# Side-chain changes in a minibinder against RatA

The target was the ribosome association toxin RatA from Gammaproteobacteria.

Target sequence: MSSINRSALVPYAAEQMYDLVNDIEAYPEFLPWCTAATVLARDPHAIRATLCLAKGALQQSFTTRNTLQAGRRIDMRLEAGPFQYLNGTWLFHPIGTQGCEVSLHLHFELAKGILGLAFGQVFKQLANSLVDAFCRRAEERYGTRRQC

Starting binder sequence: SMSEDEKFERAIIAYARMMAEGGSEEEVEERFARWLDENGMEEYKDEYLSLVRKNREILKDLAELFREQ

Predicted starting complex, target first:
């Protein structure tokens, strides 16, 4: 069993950070090893999406169903992919009027075998960098700001 | 005592890291075989060597990931 828990205080509103994380189709623009992101279905309360991660000849996809609480929370549950399970939560807690705390909590276990293990190492490295990657993306999209 | 799954995971990661350090396939396999003996996994040696040989392309990609760190 593996867990990843990361947080950061950022000088961007919770809604701004939520919008970045919820813009799944943009992930290949800035996330390492993410070569494709496809939204399979979307409504106001849920998104189903497939991500493709690739490193050399190693290519694997996984699909999540994300339950949405607009501007505050995204819950992710595995629908398909090379895991025994994957559960995740993004939280966006407002700090004043111009800042927030962004948190990611993931719990997962890799599929057995060498393919699952190898994909899992790529996934672990990506997942450990996600909060920082979104913070850098926020600077690109919203401009550099002082922390509130 | 580690479970069989934990032993398998540690062994495969160790092999990929040895690939990342360099050397011929034969040299990496020799280092891996010694590592298995030193880590109480001698009984899995034939099985694990067979698996790493069958999955060289995947393990090469994993080794490259480790080199990039």

All structures and binding effects here were predicted by computation, not measured experimentally.

## Variant 1

The binder changes E9->Y and E64->L sharply decreased predicted affinity relative to the starting design, which remained the reference. E9 in helix 1 had rested against target L117, and E64 in helix 3 against target K55. Neither replacement could be placed reliably. Losing a negative charge beside the lysine may have contributed.

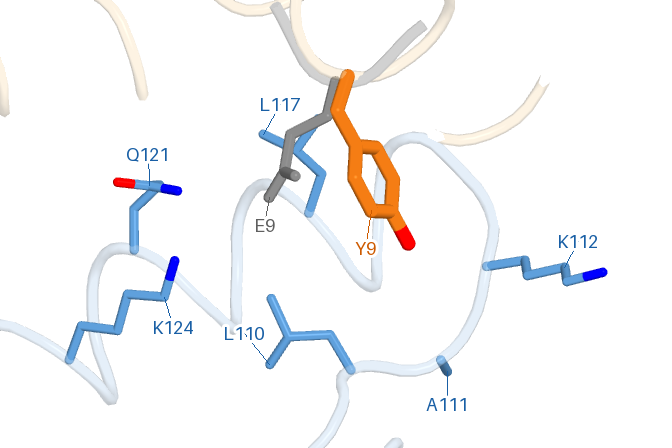
Binder E9->Y near target L117 and Q121, with the old side chain gray, the new one orange and target residues blue. Only one of the repeated predictions is pictured each time, with dashes for its possible hydrogen bonds; the text goes by what most predictions agree on, which may be fewer bonds.

## Variant 2

Predicted affinity fell steeply with N55->F and L65->Q, both in helix 3. Binder N55 had touched target I114, while L65 had lain against target W33, Q121, V122 and Q125. The variant's placement was uncertain, but a polar amide plausibly suited that partly hydrophobic patch less well than leucine.

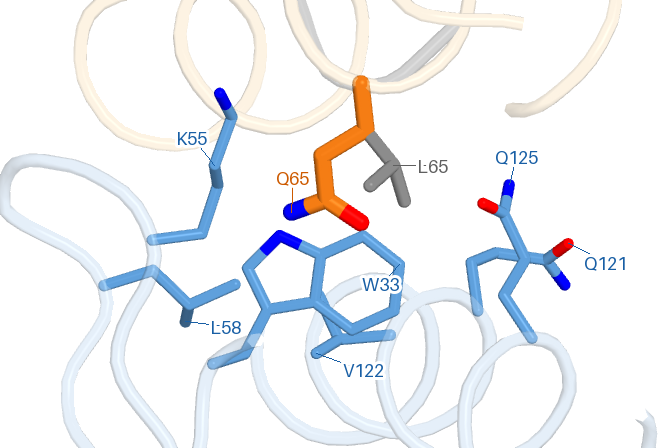
L65->Q overlaid on the earlier pose, near target W33, Q121, V122 and Q125.

## Variant 3

L51->F and D61->S, in helix 3, left predicted affinity essentially unchanged, and the reference stood. F51 turned a marginal contact with target I114 into a firmer one. S61 hydrogen-bonded to the backbone of target K55 and A57, where aspartate had bonded to A57 and L58. Binder F66 reached target Q121, but F8 and I12 lost I114, so gains and losses may have cancelled.

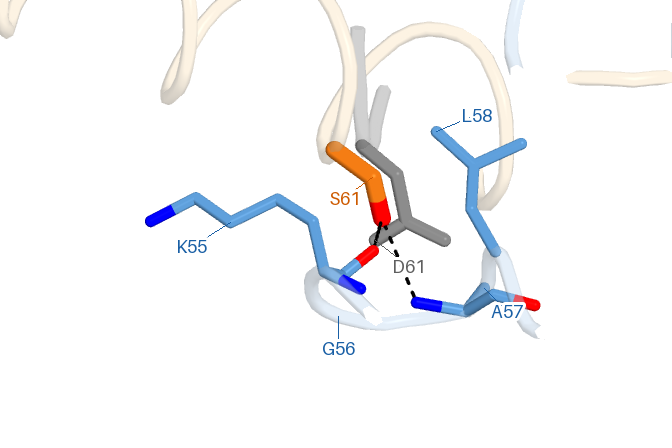
D61->S beside target K55, G56, A57 and L58.

## Variant 4

Pairing E9->Y with L65->N produced a large decrease in predicted affinity. No dependable binding geometry emerged. The changes disturbed both the helix 1 contact with target L117 and the leucine facing target W33 and V122, and either could have been responsible.

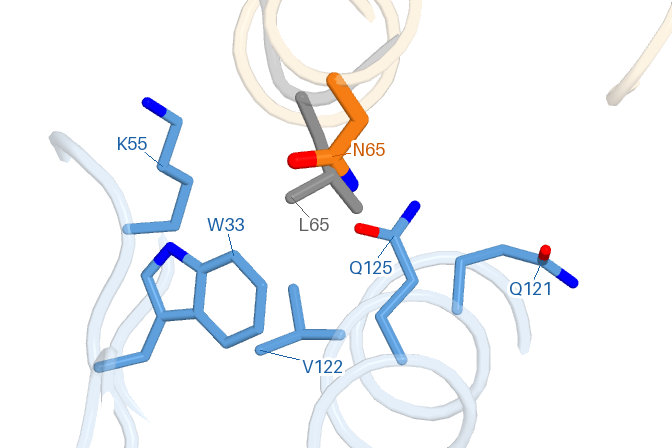
L65->N superimposed on the earlier pose, near target W33, V122 and Q125.

## Variant 5

With I13->F in helix 1 and L51->G in helix 3, predicted affinity increased, and this variant became the reference. F13 kept the isoleucine's contacts with target L117 and Q121, perhaps covering them better with its broad ring. Binder F8 also gained L117. Position 51 only grazed target I114 before and after, so removing its side chain sacrificed little direct contact.

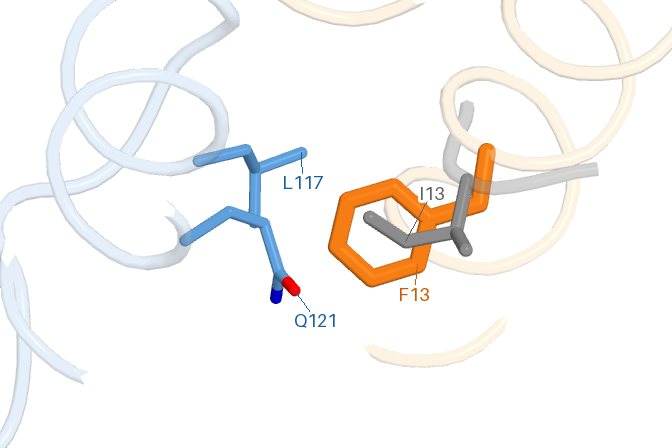
I13->F beside target L117 and Q121.

## Variant 6

I12->M and N55->V decreased predicted affinity substantially. Binder I12 in helix 1 had contacted target I114 and L117, and N55 had met I114 from helix 3. Both replacements were hydrophobic, yet the complex could not be modelled reliably, suggesting that shape mattered around I114.

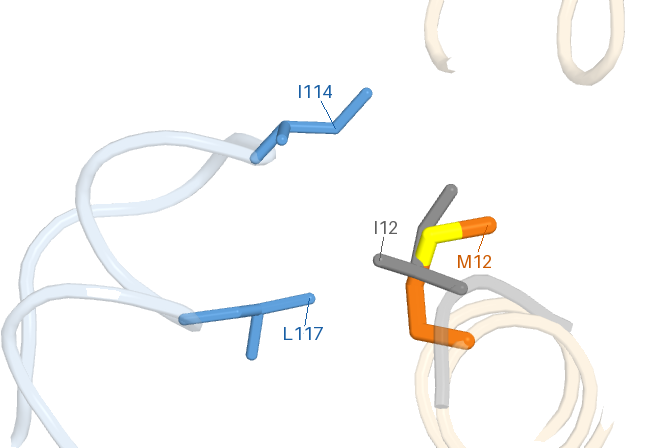
I12->M overlaid on the earlier pose, near target I114 and L117.

## Variant 7

A large drop in predicted affinity followed I58->L and L65->D in helix 3. The new leucine reached beyond target L115 to target A57, L58, I114 and A118. D65, however, kept only target K55, now through a salt bridge, and gave up W33, Q121, V122 and Q125. Binder E68 lost its own bridge to K55, and F13 left target L117 and Q121. The new contacts apparently could not repay these losses.

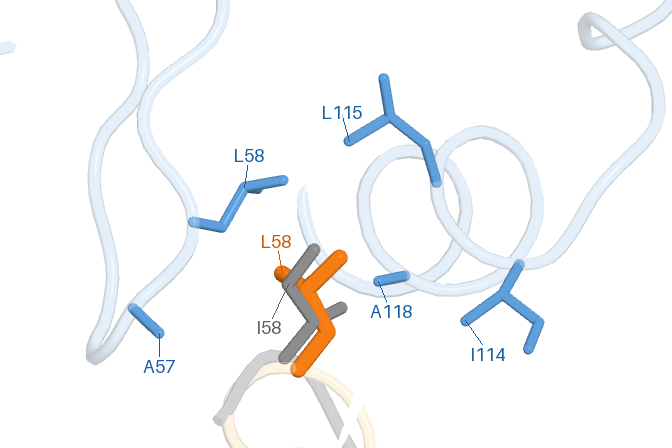
I58->L among target A57, L58, I114, L115 and A118.

## Variant 8

E57->F and E68->G, both in helix 3, lowered predicted affinity greatly. F57 merely brushed target A57, as the glutamate had. G68 lost the salt bridge to target K55, although binder E64 formed one instead. That exchange hardly explained so large a decrease; glycine may also have loosened the helix end.

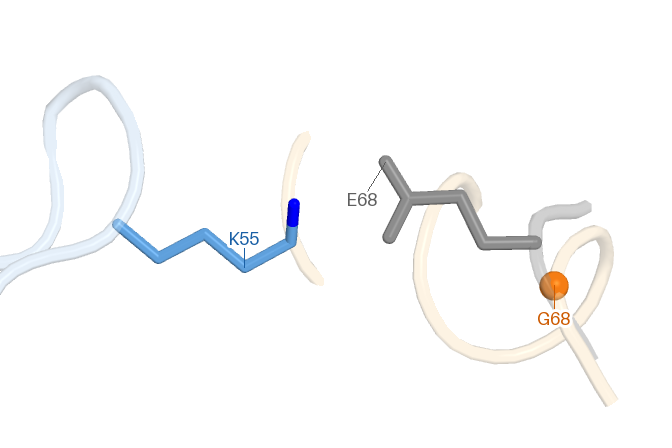
E68->G near target K55.

## Variant 9

Predicted affinity rose with F32->W and D61->E, and both entered the reference. Position 32, in helix 2, made no lasting target contact with either ring, so any effect there was presumably indirect. The longer E61 added contacts along target K55, A57 and L58, keeping G56 and the hydrogen bond to the A57 backbone but losing the bond to L58. Its greater reach may have helped.

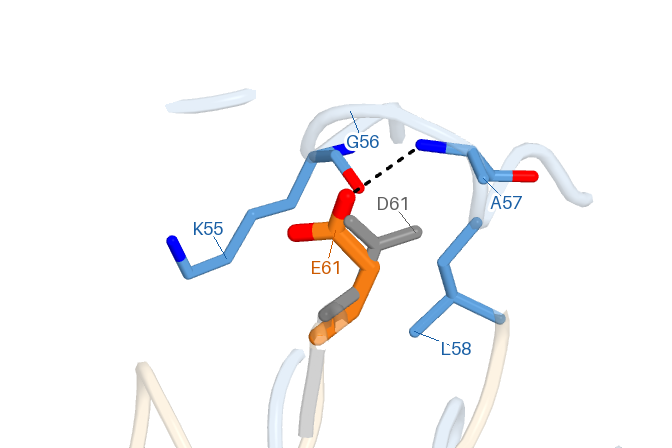
D61->E alongside target K55, G56, A57 and L58.

## Variant 10

The combination of E9->M and L59->A brought a steep decrease in predicted affinity. E9 had touched target L117, and L59 in helix 3 had touched target I114. The binder's position became uncertain. Shortening leucine to alanine may have left a gap beside I114.

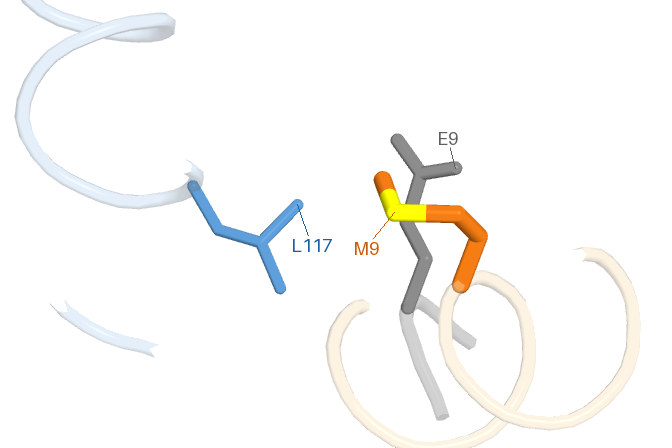
E9->M laid onto the earlier pose, near target L117.

## Variant 11

E61->Y together with L65->T decreased predicted affinity heavily. E61 had lain along target residues 55 to 58, and L65 had spanned target W33, K55, Q121, V122 and Q125. Without a trustworthy model of the complex, crowding by tyrosine and poor filling by threonine were both possible explanations.

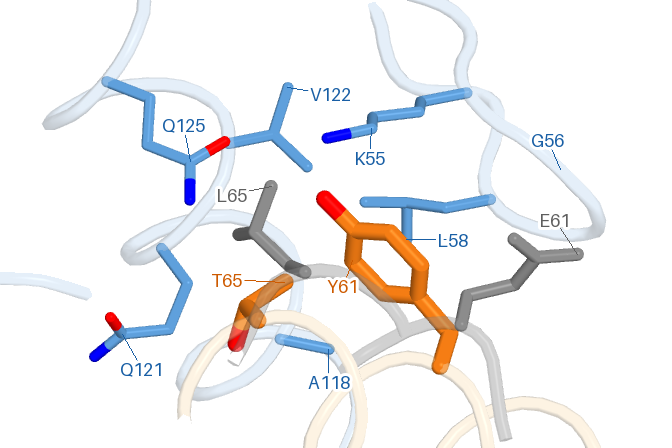
E61->Y and L65->T near target K55, L58, Q121 and V122.

## Variant 12

For I12->V and F13->L in helix 1, predicted affinity decreased. V12 still met target I114 and L117, and L13 still met L117 and Q121, but binder F8 lost L117. The smaller side chains probably covered this face of the target helix less completely.

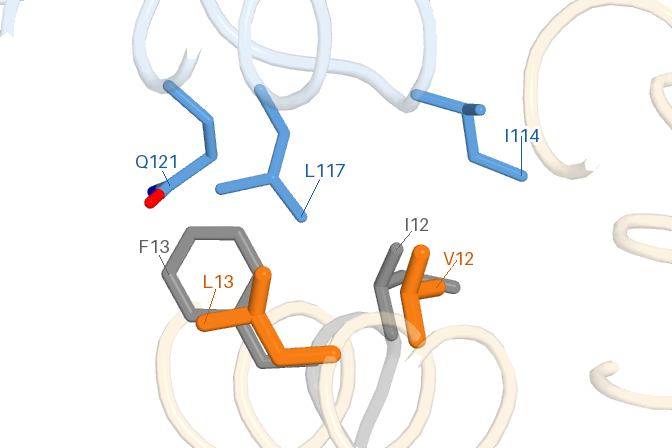
I12->V and F13->L facing target I114, L117 and Q121.

## Variant 13

E9->D with I12->V caused a large decrease in predicted affinity. D9 retained target L117, and V12 retained I114 and L117, so the contacts did not explain the result. Each side chain was a carbon shorter, and both aspartate and valine favor helices less than the residues they replaced.

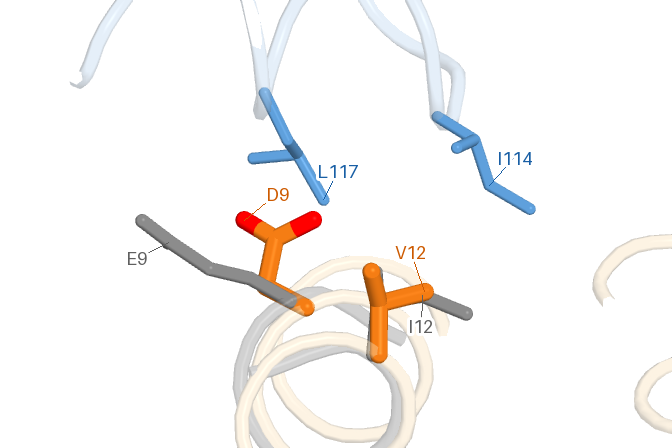
E9->D and I12->V near target I114 and L117.

## Variant 14

Predicted affinity dropped sharply after L65->N and E68->D. N65 traded the leucine's broad contact for a hydrogen bond to target Q125, while position 68 stayed only loosely associated with target K55. Binder E61 lost target L58 and its bond to the A57 backbone, and binder L62 lost target A118. Helix 3 appeared less well seated.

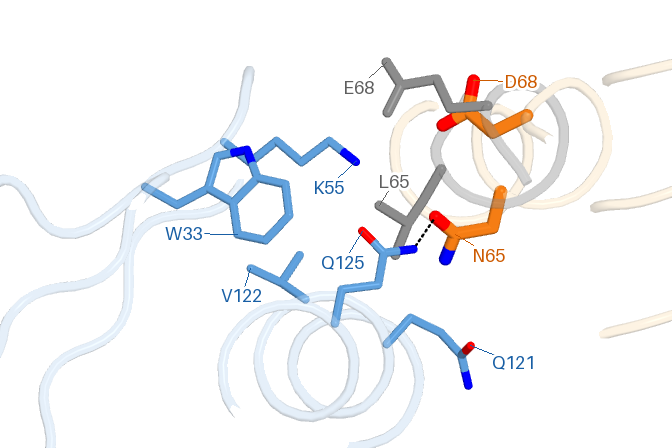
L65->N and E68->D near target W33, K55 and Q125.

## Variant 15

E64->W and L65->T decreased predicted affinity. W64 lay against target W33, K55 and Q125, where glutamate had only skimmed K55. T65 kept target Q121, V122 and Q125, hydrogen-bonding to Q125 through its backbone, but lost W33 and K55. Binder E61 also lost its bond to target A57. Tryptophan may have partly covered the surface that leucine vacated.

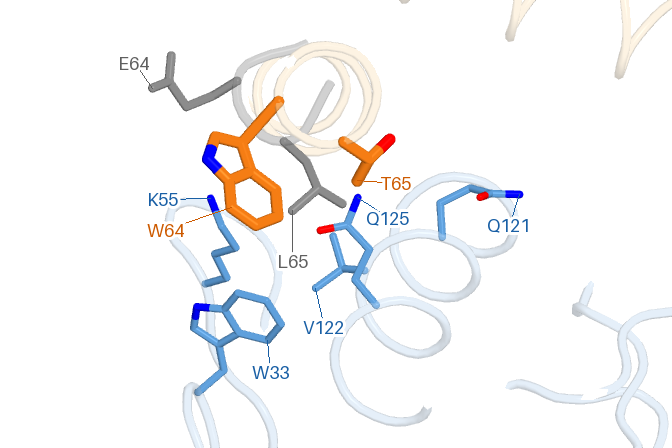
E64->W and L65->T near target W33, K55, V122 and Q125.

## Variant 16

I58->Y and E61->V increased predicted affinity, and both were carried into the reference. Y58 touched target L58 and L115, as isoleucine had, possibly covering more of those hydrophobic side chains. V61 kept only target K55, while binder E57 gained target A57. The hydrogen bond from position 61 to the A57 backbone was therefore dispensable in this pairing.

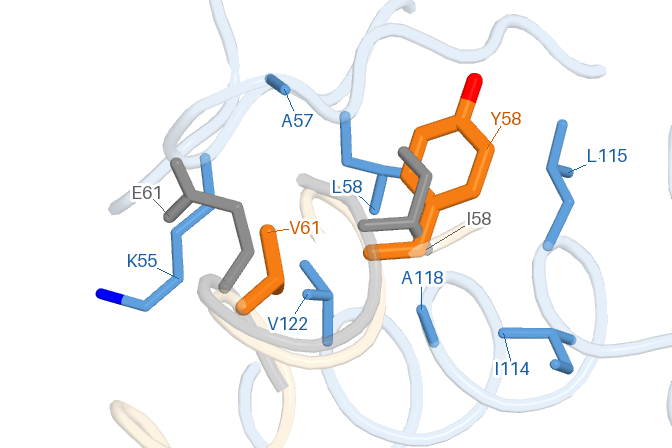
I58->Y and E61->V near target K55, A57, L58 and L115.

## Variant 17

With F8->T and V61->S, predicted affinity decreased greatly, and the reference was retained. Binder F8 in helix 1 had covered target G113, I114 and L117, and V61 had touched target K55. The new binding arrangement was uncertain. Serine at 61 had been tolerated in variant 3, in a different background, making loss of the aromatic ring the likelier cause.

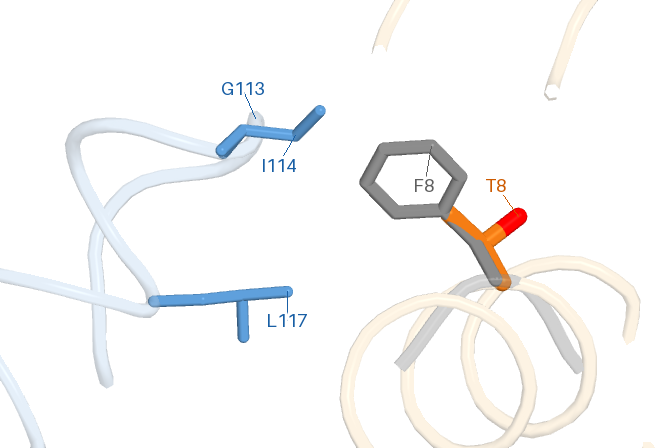
F8->T overlaid on the earlier pose, near target G113, I114 and L117.

## Final design

Variant 16 was the best overall, with a confidently modelled interface and much higher predicted affinity than the start. Its net changes were I13->F, F32->W, L51->G, I58->Y and D61->V. All were introduced in pairs, so none could be credited alone.

Final binder sequence: SMSEDEKFERAIFAYARMMAEGGSEEEVEERWARWLDENGMEEYKDEYLSGVRKNREYLKVLAELFREQ

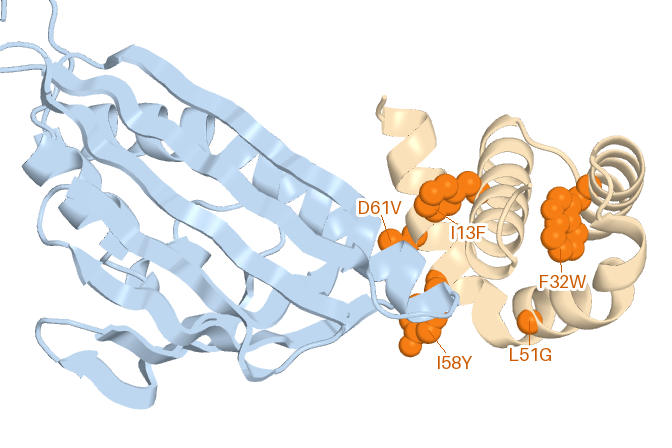
The final complex, with the target pale blue, the binder pale orange and side chains differing from the start as orange spheres.

## What the predictions favor against RatA

The predictions favored hydrophobic coverage of the target's helical surface from I114 to Q125. Binder helix 1 supplied aromatic F8 and F13, with I12 between them, around target I114, L117 and Q121. Helix 3 supplied L59 against target I114, Y58 against target L58 and L115, L62 against target A118 and Q121, and L65 against target W33 and V122. At the edges, acidic D5 and E68 formed salt bridges with target K112 and K55.

Position 61 was more permissive, with glutamate and valine each appearing in a variant of higher predicted affinity. By contrast, every variant that put a polar or charged residue at binder position 65, shrank F8, I12, F13 or L59, or replaced E9, N55, E64 or E68 had lower predicted affinity. Although those changes were never isolated, the predictions favored avoiding them, and especially keeping leucine at 65 over trading its broad contact for a hydrogen bond or salt bridge.